Designing an antibody Fv against a HEAT repeat protein

The target is a HEAT repeat domain-containing protein from Chloroflexota, possibly a single domain of it.

Target sequence: MMTDNVNKLEYLLKQLNHVITSMRYSAARALGEYGDPAAIEPLLQTLKNDPVPAVRDAARIALLELGVDPTFAD

Starting Fv, numbered sequentially along each chain: VH: QVQLQQSGAEVKKPGESLKISCKGSGYSFTSYSIGWVRQMPGKGLEWMGIIYPYYSHTRYSPSFQGQVTISADKSISTAYMQWSSLKASDTAMYYCARLPLPNPEEGYSYPRRYFDIWGQGTMVTVSS VL: DIQMTQSPSTLSASVGDRVTITCRASQSISNYLAWYQQKPGKAPKLLIYQASKLQSGVPSRFSGSESGTEFTLTISSLQPDDFATYYCQQYYKRPLTFGQGTKLEIK

The two are predicted to dock like this:
């Protein structure tokens, strides 16, 4: 990884795919706090595909903080 | 029909606490986020923060972090803003406003962090 | 933070005029821009979202457009009811920010 060129957004997006659950959780929450819409599609993938419910919930909260409501059924 | 009804005007002294309210009606309160906007006398609009009532999560503008507390009571469809110790510089009109839900025609990934329904405002005057 | 700069600060025009209010973002914000109208003593009212989409119930004489980081609100034929202050707002990134406002005075 070329750490000299990684900005905060790129770093957090990479951590969203980390092998360690707590890193993915923390990355999802940090992406919501950071507030850049570039995180929306990656977070939607995490919400859909992450094996861990807590990480999916973190992605859901982050998406709401970015202005996207992933629960449109109701 | 959809309404945000805010609590009435307040006249306070510096150092006093205050909690103002914003009650949503005519829609599913927990399905929508609520933002707060300050307007100082004769000035423009300033975003203060957003609360997501379903998760009880709040995000603040850096300018207001630690200055106010935004909260909600889902059971009565009400959002709140409160100060622990008012300053004269807190004199302003305070609006609550609703963020719209995603429109299927625009796609679910389009952020909608603009305000479609506004409360009538609560004037807060802080003077000795 | 993304700064939104409106011009002019005050605009005087006659009924029937075509008026244009501009808002410039300090960086690219895509089309994540809204326009609001605020009359004295009243809450703001949403006019335009997505830079160019008209909110339900807003008269068709209002329109919005974008070119790069410059956004415009146009009133094609000014009516007496259009006396107000107009604000742009970006929603690309937090903090959400408004322009400083443009006061439209009708002669």
């Amino acid at each position: 990884m070329m750490t000299d060129n990684v900005n905060k957004l790129e770093y957090l997006l990479k951590q969203l795919n980390h092998v360690i659950t707590s890193m993915r959780y923390s990355a999802a929450r940090a992406l919501g706090e950071y507030g850049d819409p570039a995180a929306i599609e990656p977070l939607l993938q995490t919400l859909k595909n992450d094996p861990v419910p807590a990480v999916r919930d973190a992605a859901r909260i982050a998406l709401l903080e970015l202005g996207v409501d992933p629960t449109f059924a109701d | 029909q959809v309404q945000l009804q805010q609590s009435g005007a307040e006249v306070k002294k510096p150092g006093e606490s205050l909690k103002i309210s914003c009650k949503g009606s005519g829609y599913s309160f927990t399905s929508y986020s609520i933002g707060w906007v300050r307007q100082m006398p004769g000035k423009g609009l300033e975003w203060m923060g957003i609360i997501y009532p379903y998760y009880s999560h709040t995000r603040y503008s850096p300018s207001f972090q630690g200055q106010v507390t935004i909260s909600a009571d889902k059971s009565i469809s009400t959002a709140y803003m409160q100060w622990s110790s008012l300053k004269a510089s807190d004199t302003a009109m305070y609006y609550c406003a609703r963020l719209p839900l995603p429109n299927p025609e625009e796609g679910y990934s389009y952020p909608r962090r603009y305000f479609d329904i506004w409360g009538q405002g609560t004037m807060v005057t802080v003077s000795s | 933070d993304i700064q939104m700069t409106q011009s002019p600060s005050t605009l005087s025009a006659s009924v029937g005029d075509r008026v244009t209010i501009t808002c410039r973002a300090s960086q690219s914000i895509s089309n994540y821009l809204a326009w609001y109208q605020q009359k004295p003593g009243k809450a703001p009212k949403l006019l335009i979202y997505q830079a160019s989409k008209l909110q339900s119930g807003v008269p068709s004489r209002f329109s919005g457009s974008e070119s790069g980081t410059e956004f415009t609100l146009t009133i094609s034929s000014l009516q007496p009811d259009d006396f107000a202050t107009y604000y742009c707002q970006q929603y690309y990134k937090r903090p959400l920010t408004f322009g400083q406002g443009t006061k439209l005075e009708i002669k």

Every structure and binding outcome here came from a model, and none was measured.

The first candidate was VH Y110→S, in CDR-H3. The starting design had no reliable pose, so the tyrosine had no known contacts. The mutation had no real effect on predicted binding. The pose stayed uncertain, and the parent was kept.

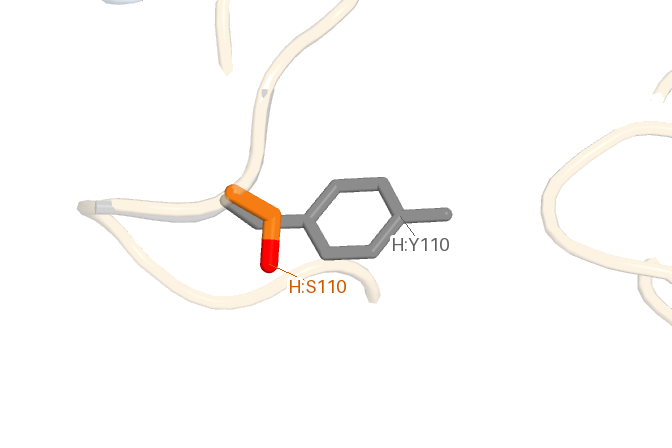
VH Y110→S, with the old side chain gray and the new one orange; target residues, blue in these close-ups, are too distant to appear. Only one of the repeated predictions is pictured each time, with dashes for its possible hydrogen bonds; a bond that most other predictions lack is treated as absent in the text.

Next, VH P111→L in CDR-H3 was paired with VL R94→L in CDR-L3, again with no contacts to go on. All told, this variant was predicted to bind much like the parent. The leucines left the pose unresolved and were dropped.

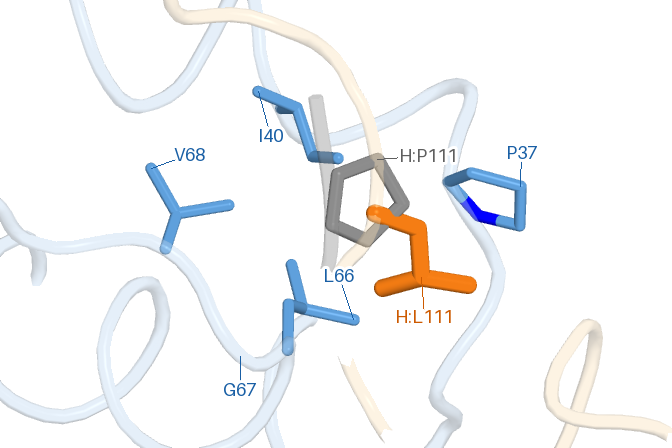
VH P111→L with target P37, I40, L66, G67 and V68.

VL R94→H replaced the same arginine on its own. The predicted effect was favorable, and this became the parent. A pose emerged in which H94 hydrogen-bonded to the backbone of target G32, E33 and E65 and packed against G35 and E65. A compact polar ring may fit this spot better than a long, flexible arginine.

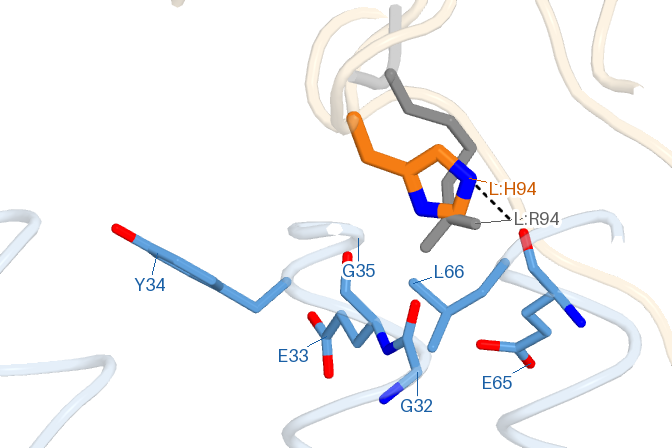
VL R94→H with target G32 through G35, E65 and L66.

VH R112→G removed a CDR-H3 side chain where the contact was a hydrogen bond between main chains, with target G67. It improved predicted binding and was carried forward. That bond survived, while VH Y52 gained one to the backbone of target L64, and VH Y54 and Y55 reached target T71. VH P102 and Y108 left target F72. Glycine's flexibility may have let the loop settle more easily.

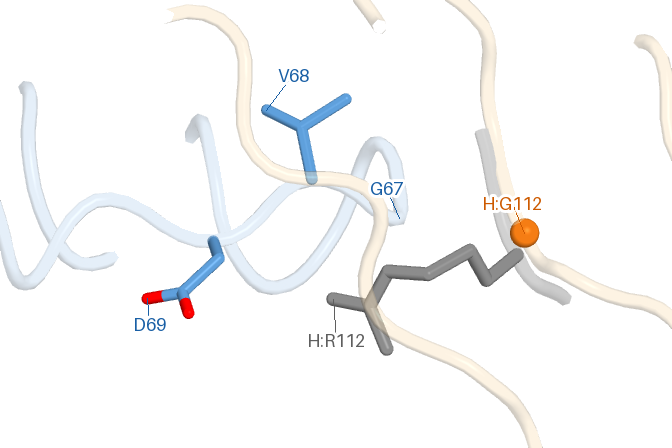
VH R112→G with target G67, V68 and D69.

VL Y92→H and K93→L came together in CDR-L3. The tyrosine had hydrogen-bonded to target D36 and packed on D36 and P37; the lysine had hydrogen-bonded to target Y34 and lain along Y34, G35 and D36. The variant was predicted to bind more strongly and became the parent. H92 kept the tyrosine's contacts, L93 rested on target Y34 and D36, and VL H94 gained a main-chain hydrogen bond with Y34, though VH R59 lost its salt bridge to target E33. The loop may have seated better, but neither mutation can be credited alone.

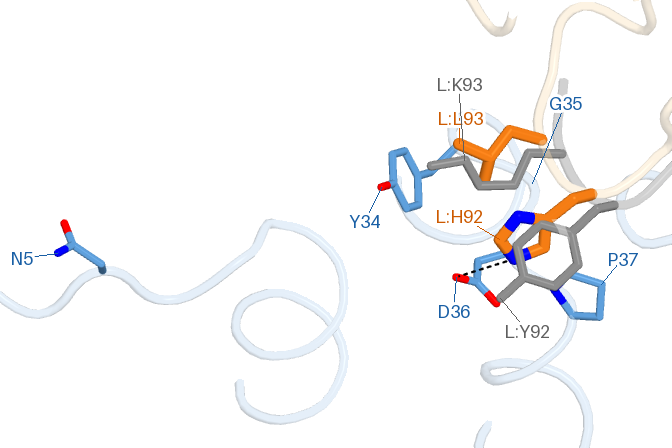
VL Y92→H and K93→L with target N5 and Y34 through P37.

VH Y108→H changed a CDR-H3 residue that by now had no lasting target contact. The prediction was neutral, so the parent stayed. The histidine only grazed target V68, probably too lightly to matter.

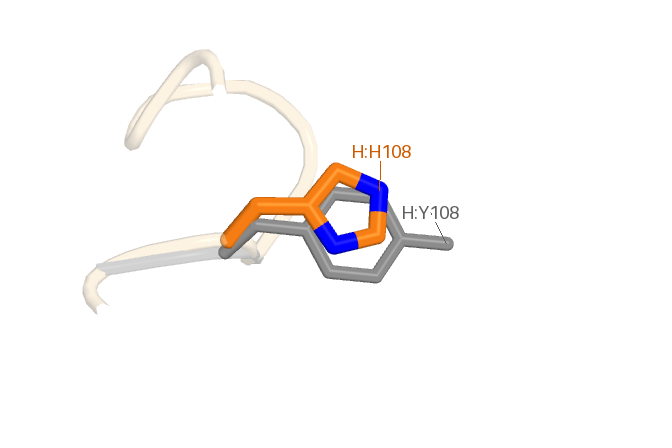
VH Y108→H, with no target residue near enough to draw.

Another candidate combined VH N103→T, Y108→H and Y110→N. N103 had brushed target D69 and F72, Y110 had brushed G67 and V68, and Y108 had been free of steady contact. Together they improved predicted binding, and all were kept. T103 packed against target F72, while H108 and N110 held no lasting contacts. VH Y55 traded a hydrogen bond with target D74 for one with D69, and VH R59 regained its bridge to target E33. Threonine's methyl group plausibly suits the phenyl ring, but its contribution was not isolated.

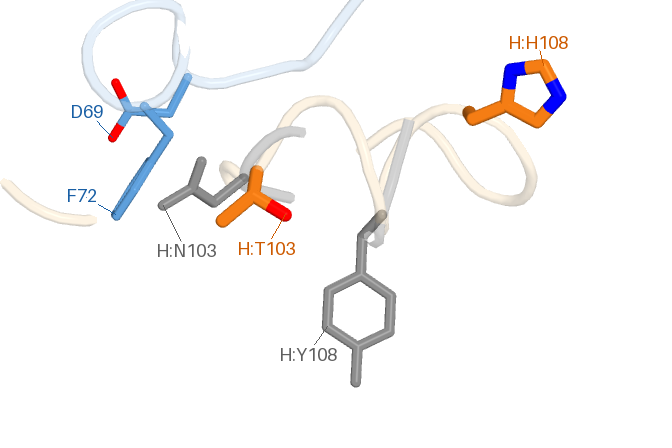
VH N103→T and Y108→H with target D69 and F72.

VH Y52→M, in CDR-H2, was tried with VL H94→R. Y52 had packed on target L64 and hydrogen-bonded to its backbone. H94 had touched target E33 and bonded to the backbones of Y34 and E65. This variant was predicted to bind far more weakly and was discarded. M52 kept the packing without the hydrogen bond. R94 bonded to the target backbone and formed a salt bridge with E65, but lacked the bond to Y34. VH L101 and R113 also lost packing. Either missing ring could have been responsible, and the new charge pair evidently did not compensate.

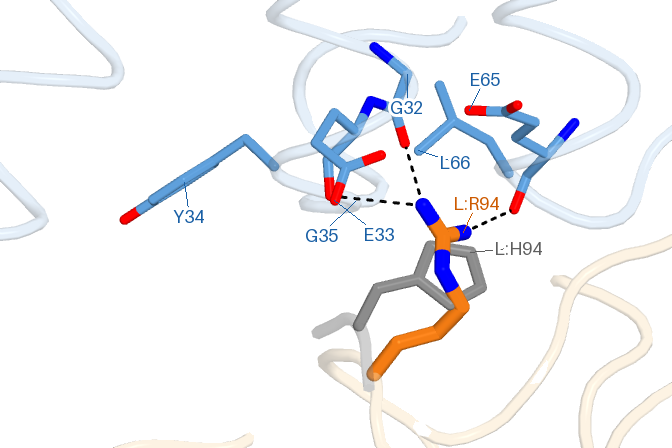
VL H94→R with target G32 through G35, E65 and L66.

VH P102→H altered a CDR-H3 proline whose main chain hydrogen-bonded to that of target D69. The computed effect was unfavorable, and proline stayed. H102 kept that bond and added one to target G67, but VH L101 slipped off target V68 and VH R113 off G67. Proline's rigidity may have been holding the loop in shape.

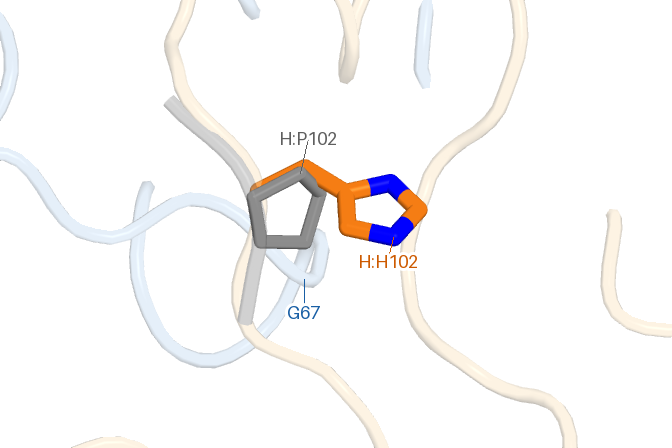
VH P102→H with target G67.

VH R113→N shortened a CDR-H3 side chain that had bonded to the backbones of target G35 and E65 and packed along G35, L66 and G67. It weakened predicted binding and was not kept. Asparagine retained only the bond to E65, and VH H57 and R59 lost contacts with target E65 and E33, respectively. Arginine's length was probably needed to span these neighboring stretches of target backbone.

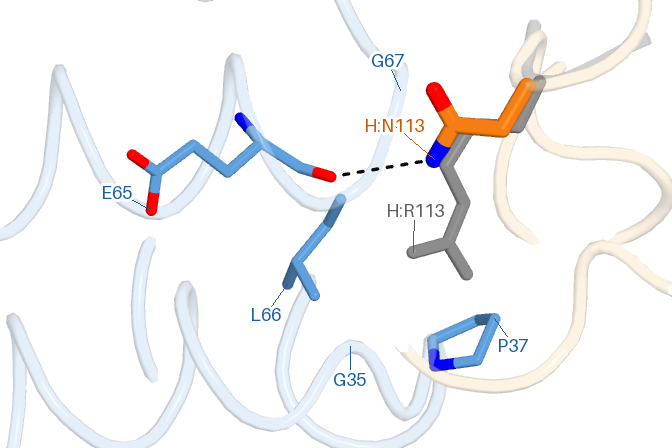
VH R113→N with target G35, P37 and E65 through G67.

VH Y52→M, Y54→V and Y55→F then changed CDR-H2 together. Y52 had packed and hydrogen-bonded at target L64, and Y54 had skimmed T71. Y55 had lain against target L64, P70 and T71 and hydrogen-bonded to D69. All told, the variant was predicted to bind much more weakly, and the parent stood. M52 and F55 still packed on the target, but their hydrogen bonds were gone, and V54 made no steady contact. Losing the hydroxyls may have mattered, though both sharp declines so far shared Y52→M.

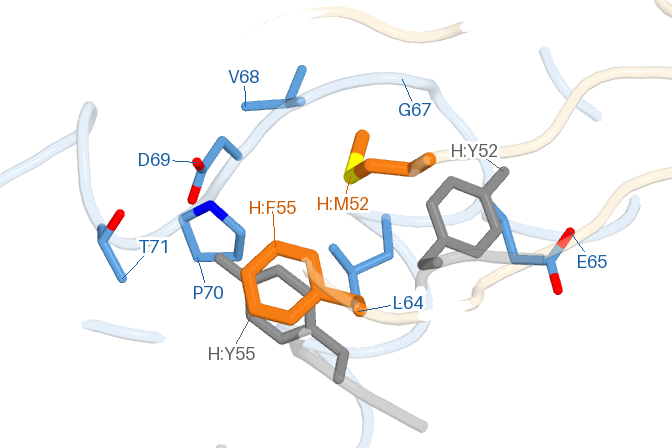
VH Y52→M and Y55→F with target L64, E65 and G67 through T71.

VH Y52→N tested that tyrosine, with its hold on target L64, alone. The prediction was unfavorable, so tyrosine remained. Asparagine touched L64 without bonding to its backbone, and VH Y55 lost its hydrogen bond to target D69. Like methionine, it presumably could not supply both a broad ring and a far-reaching hydroxyl.

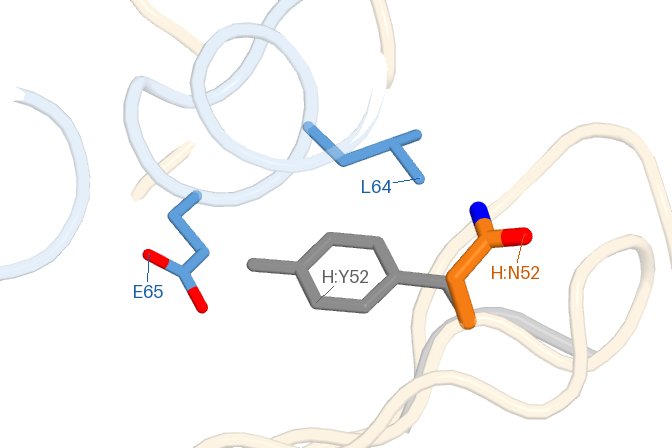
VH Y52→N with target L64 and E65.

VH R59→L replaced a CDR-H2 arginine that packed on target E33 and formed salt bridges with E33 and E65. The mutation improved predicted binding and joined the parent. Leucine simply packed against E65, while VL H94 regained hydrogen bonds to the backbone of target G32 and E33, along with packing on E65. Exposed salt bridges often contribute little, and the arginine may have been crowding the histidine.

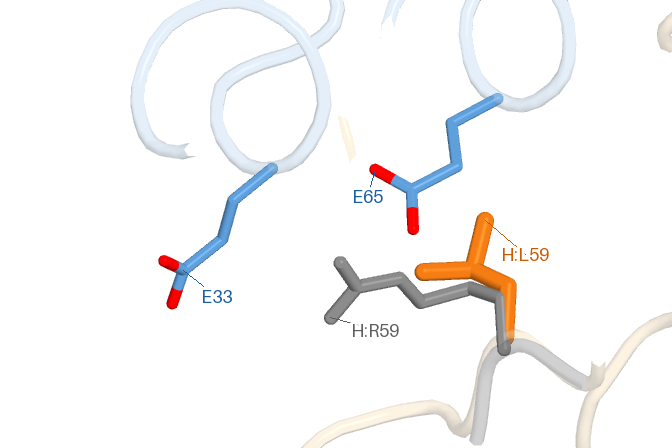
VH R59→L with target E33 and E65.

VH G112→P was paired with VL L93→F. The glycine had made the main-chain bond to target G67, and the leucine had rested on target Y34 and D36. The variant was expected to bind more weakly and was set aside. F93 kept the leucine's contacts and added target N5, whereas P112 lost the bond and scarcely met G67. VH L101 also came away from target L64 and V68. Proline, rigid and lacking an amide hydrogen, is the likelier cause, though it was not tested alone.

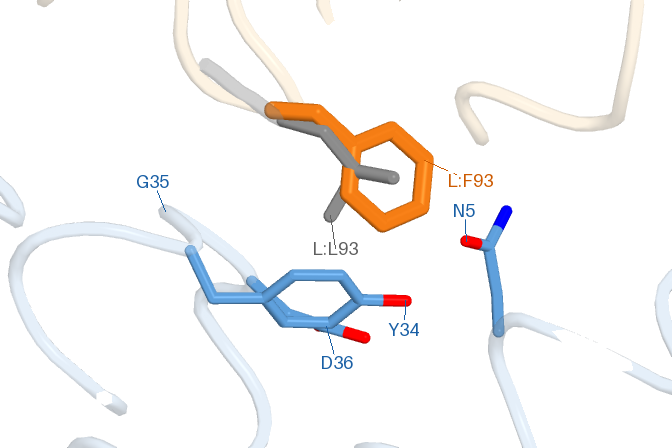
VL L93→F with target N5, Y34, G35 and D36.

VH Y55→K replaced a tyrosine that now packed on target L64 and P70 and hydrogen-bonded to D69 and T71. The computed effect was neutral, leaving the parent in place. Lysine gave up those contacts for a salt bridge with target D57, which VH Y54 also reached. The new interactions may have roughly offset the old.

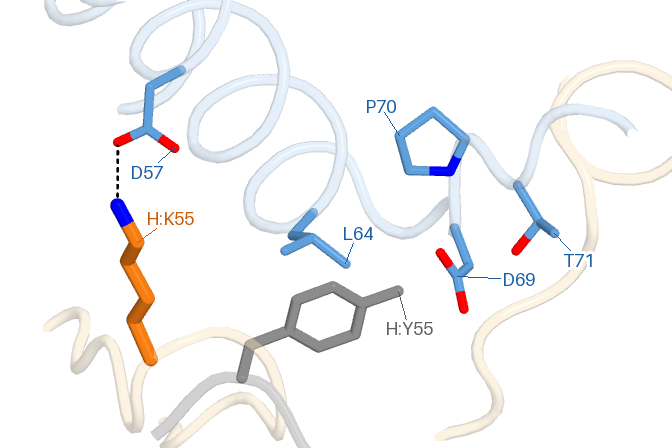
VH Y55→K with target D57, L64, D69, P70 and T71.

VH T103→V removed the hydroxyl from the residue lying against target F72. It made little difference to predicted binding, and threonine was retained. Valine packed on the same ring, suggesting that the shared branched shape counted for more than polarity.

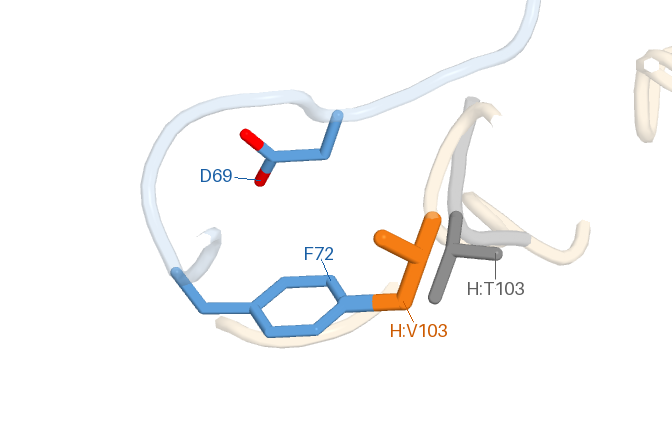
VH T103→V with target D69 and F72.

The best design was therefore the one completed by VH R59→L. It also carried VH N103→T, Y108→H, Y110→N and R112→G, and VL Y92→H, K93→L and R94→H. It had a confidently modelled interface and was predicted to bind far better than the start.

Final sequence: VH: QVQLQQSGAEVKKPGESLKISCKGSGYSFTSYSIGWVRQMPGKGLEWMGIIYPYYSHTLYSPSFQGQVTISADKSISTAYMQWSSLKASDTAMYYCARLPLPTPEEGHSNPGRYFDIWGQGTMVTVSS VL: DIQMTQSPSTLSASVGDRVTITCRASQSISNYLAWYQQKPGKAPKLLIYQASKLQSGVPSRFSGSESGTEFTLTISSLQPDDFATYYCQQYHLHPLTFGQGTKLEIK

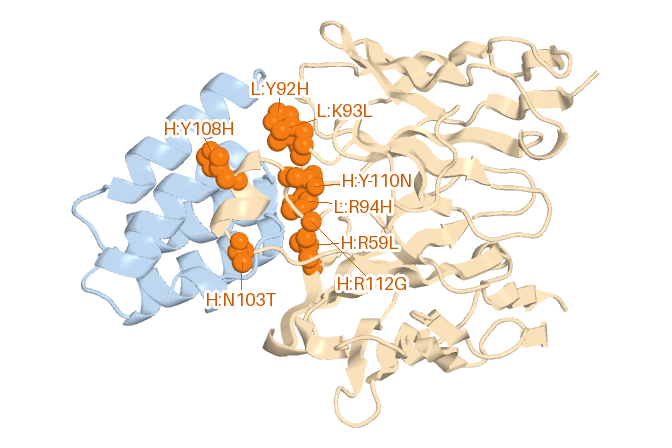
The final complex, with the target pale blue, the binder pale orange and side chains that differ from the start as orange spheres.

For this target, the predictions favor a binder that engages the exposed backbone around G32 through G35 and L64 through D69. The preferred partners were histidine at VL 94, a long arginine at VH 113, glycine at VH 112 and proline at VH 102. Around them, the models favor tyrosine at VH 52 against target L64, although its hydrogen bond was absent from the final model, and leucine at VH 59 against E65. A small branched residue at VH 103 suited target F72, and VL H92 and L93 together suited Y34 through P37. VH H57 and L101 also lined the interface but were never varied, while VH 55 accepted lysine as well as tyrosine.

The predictions argue against shortening VH R113, replacing VH Y52 or P102, and probably against proline at VH 112. They also discourage placing arginine beside target E33 and E65 merely to match their charge, since shape and backbone hydrogen bonds appeared to matter more there.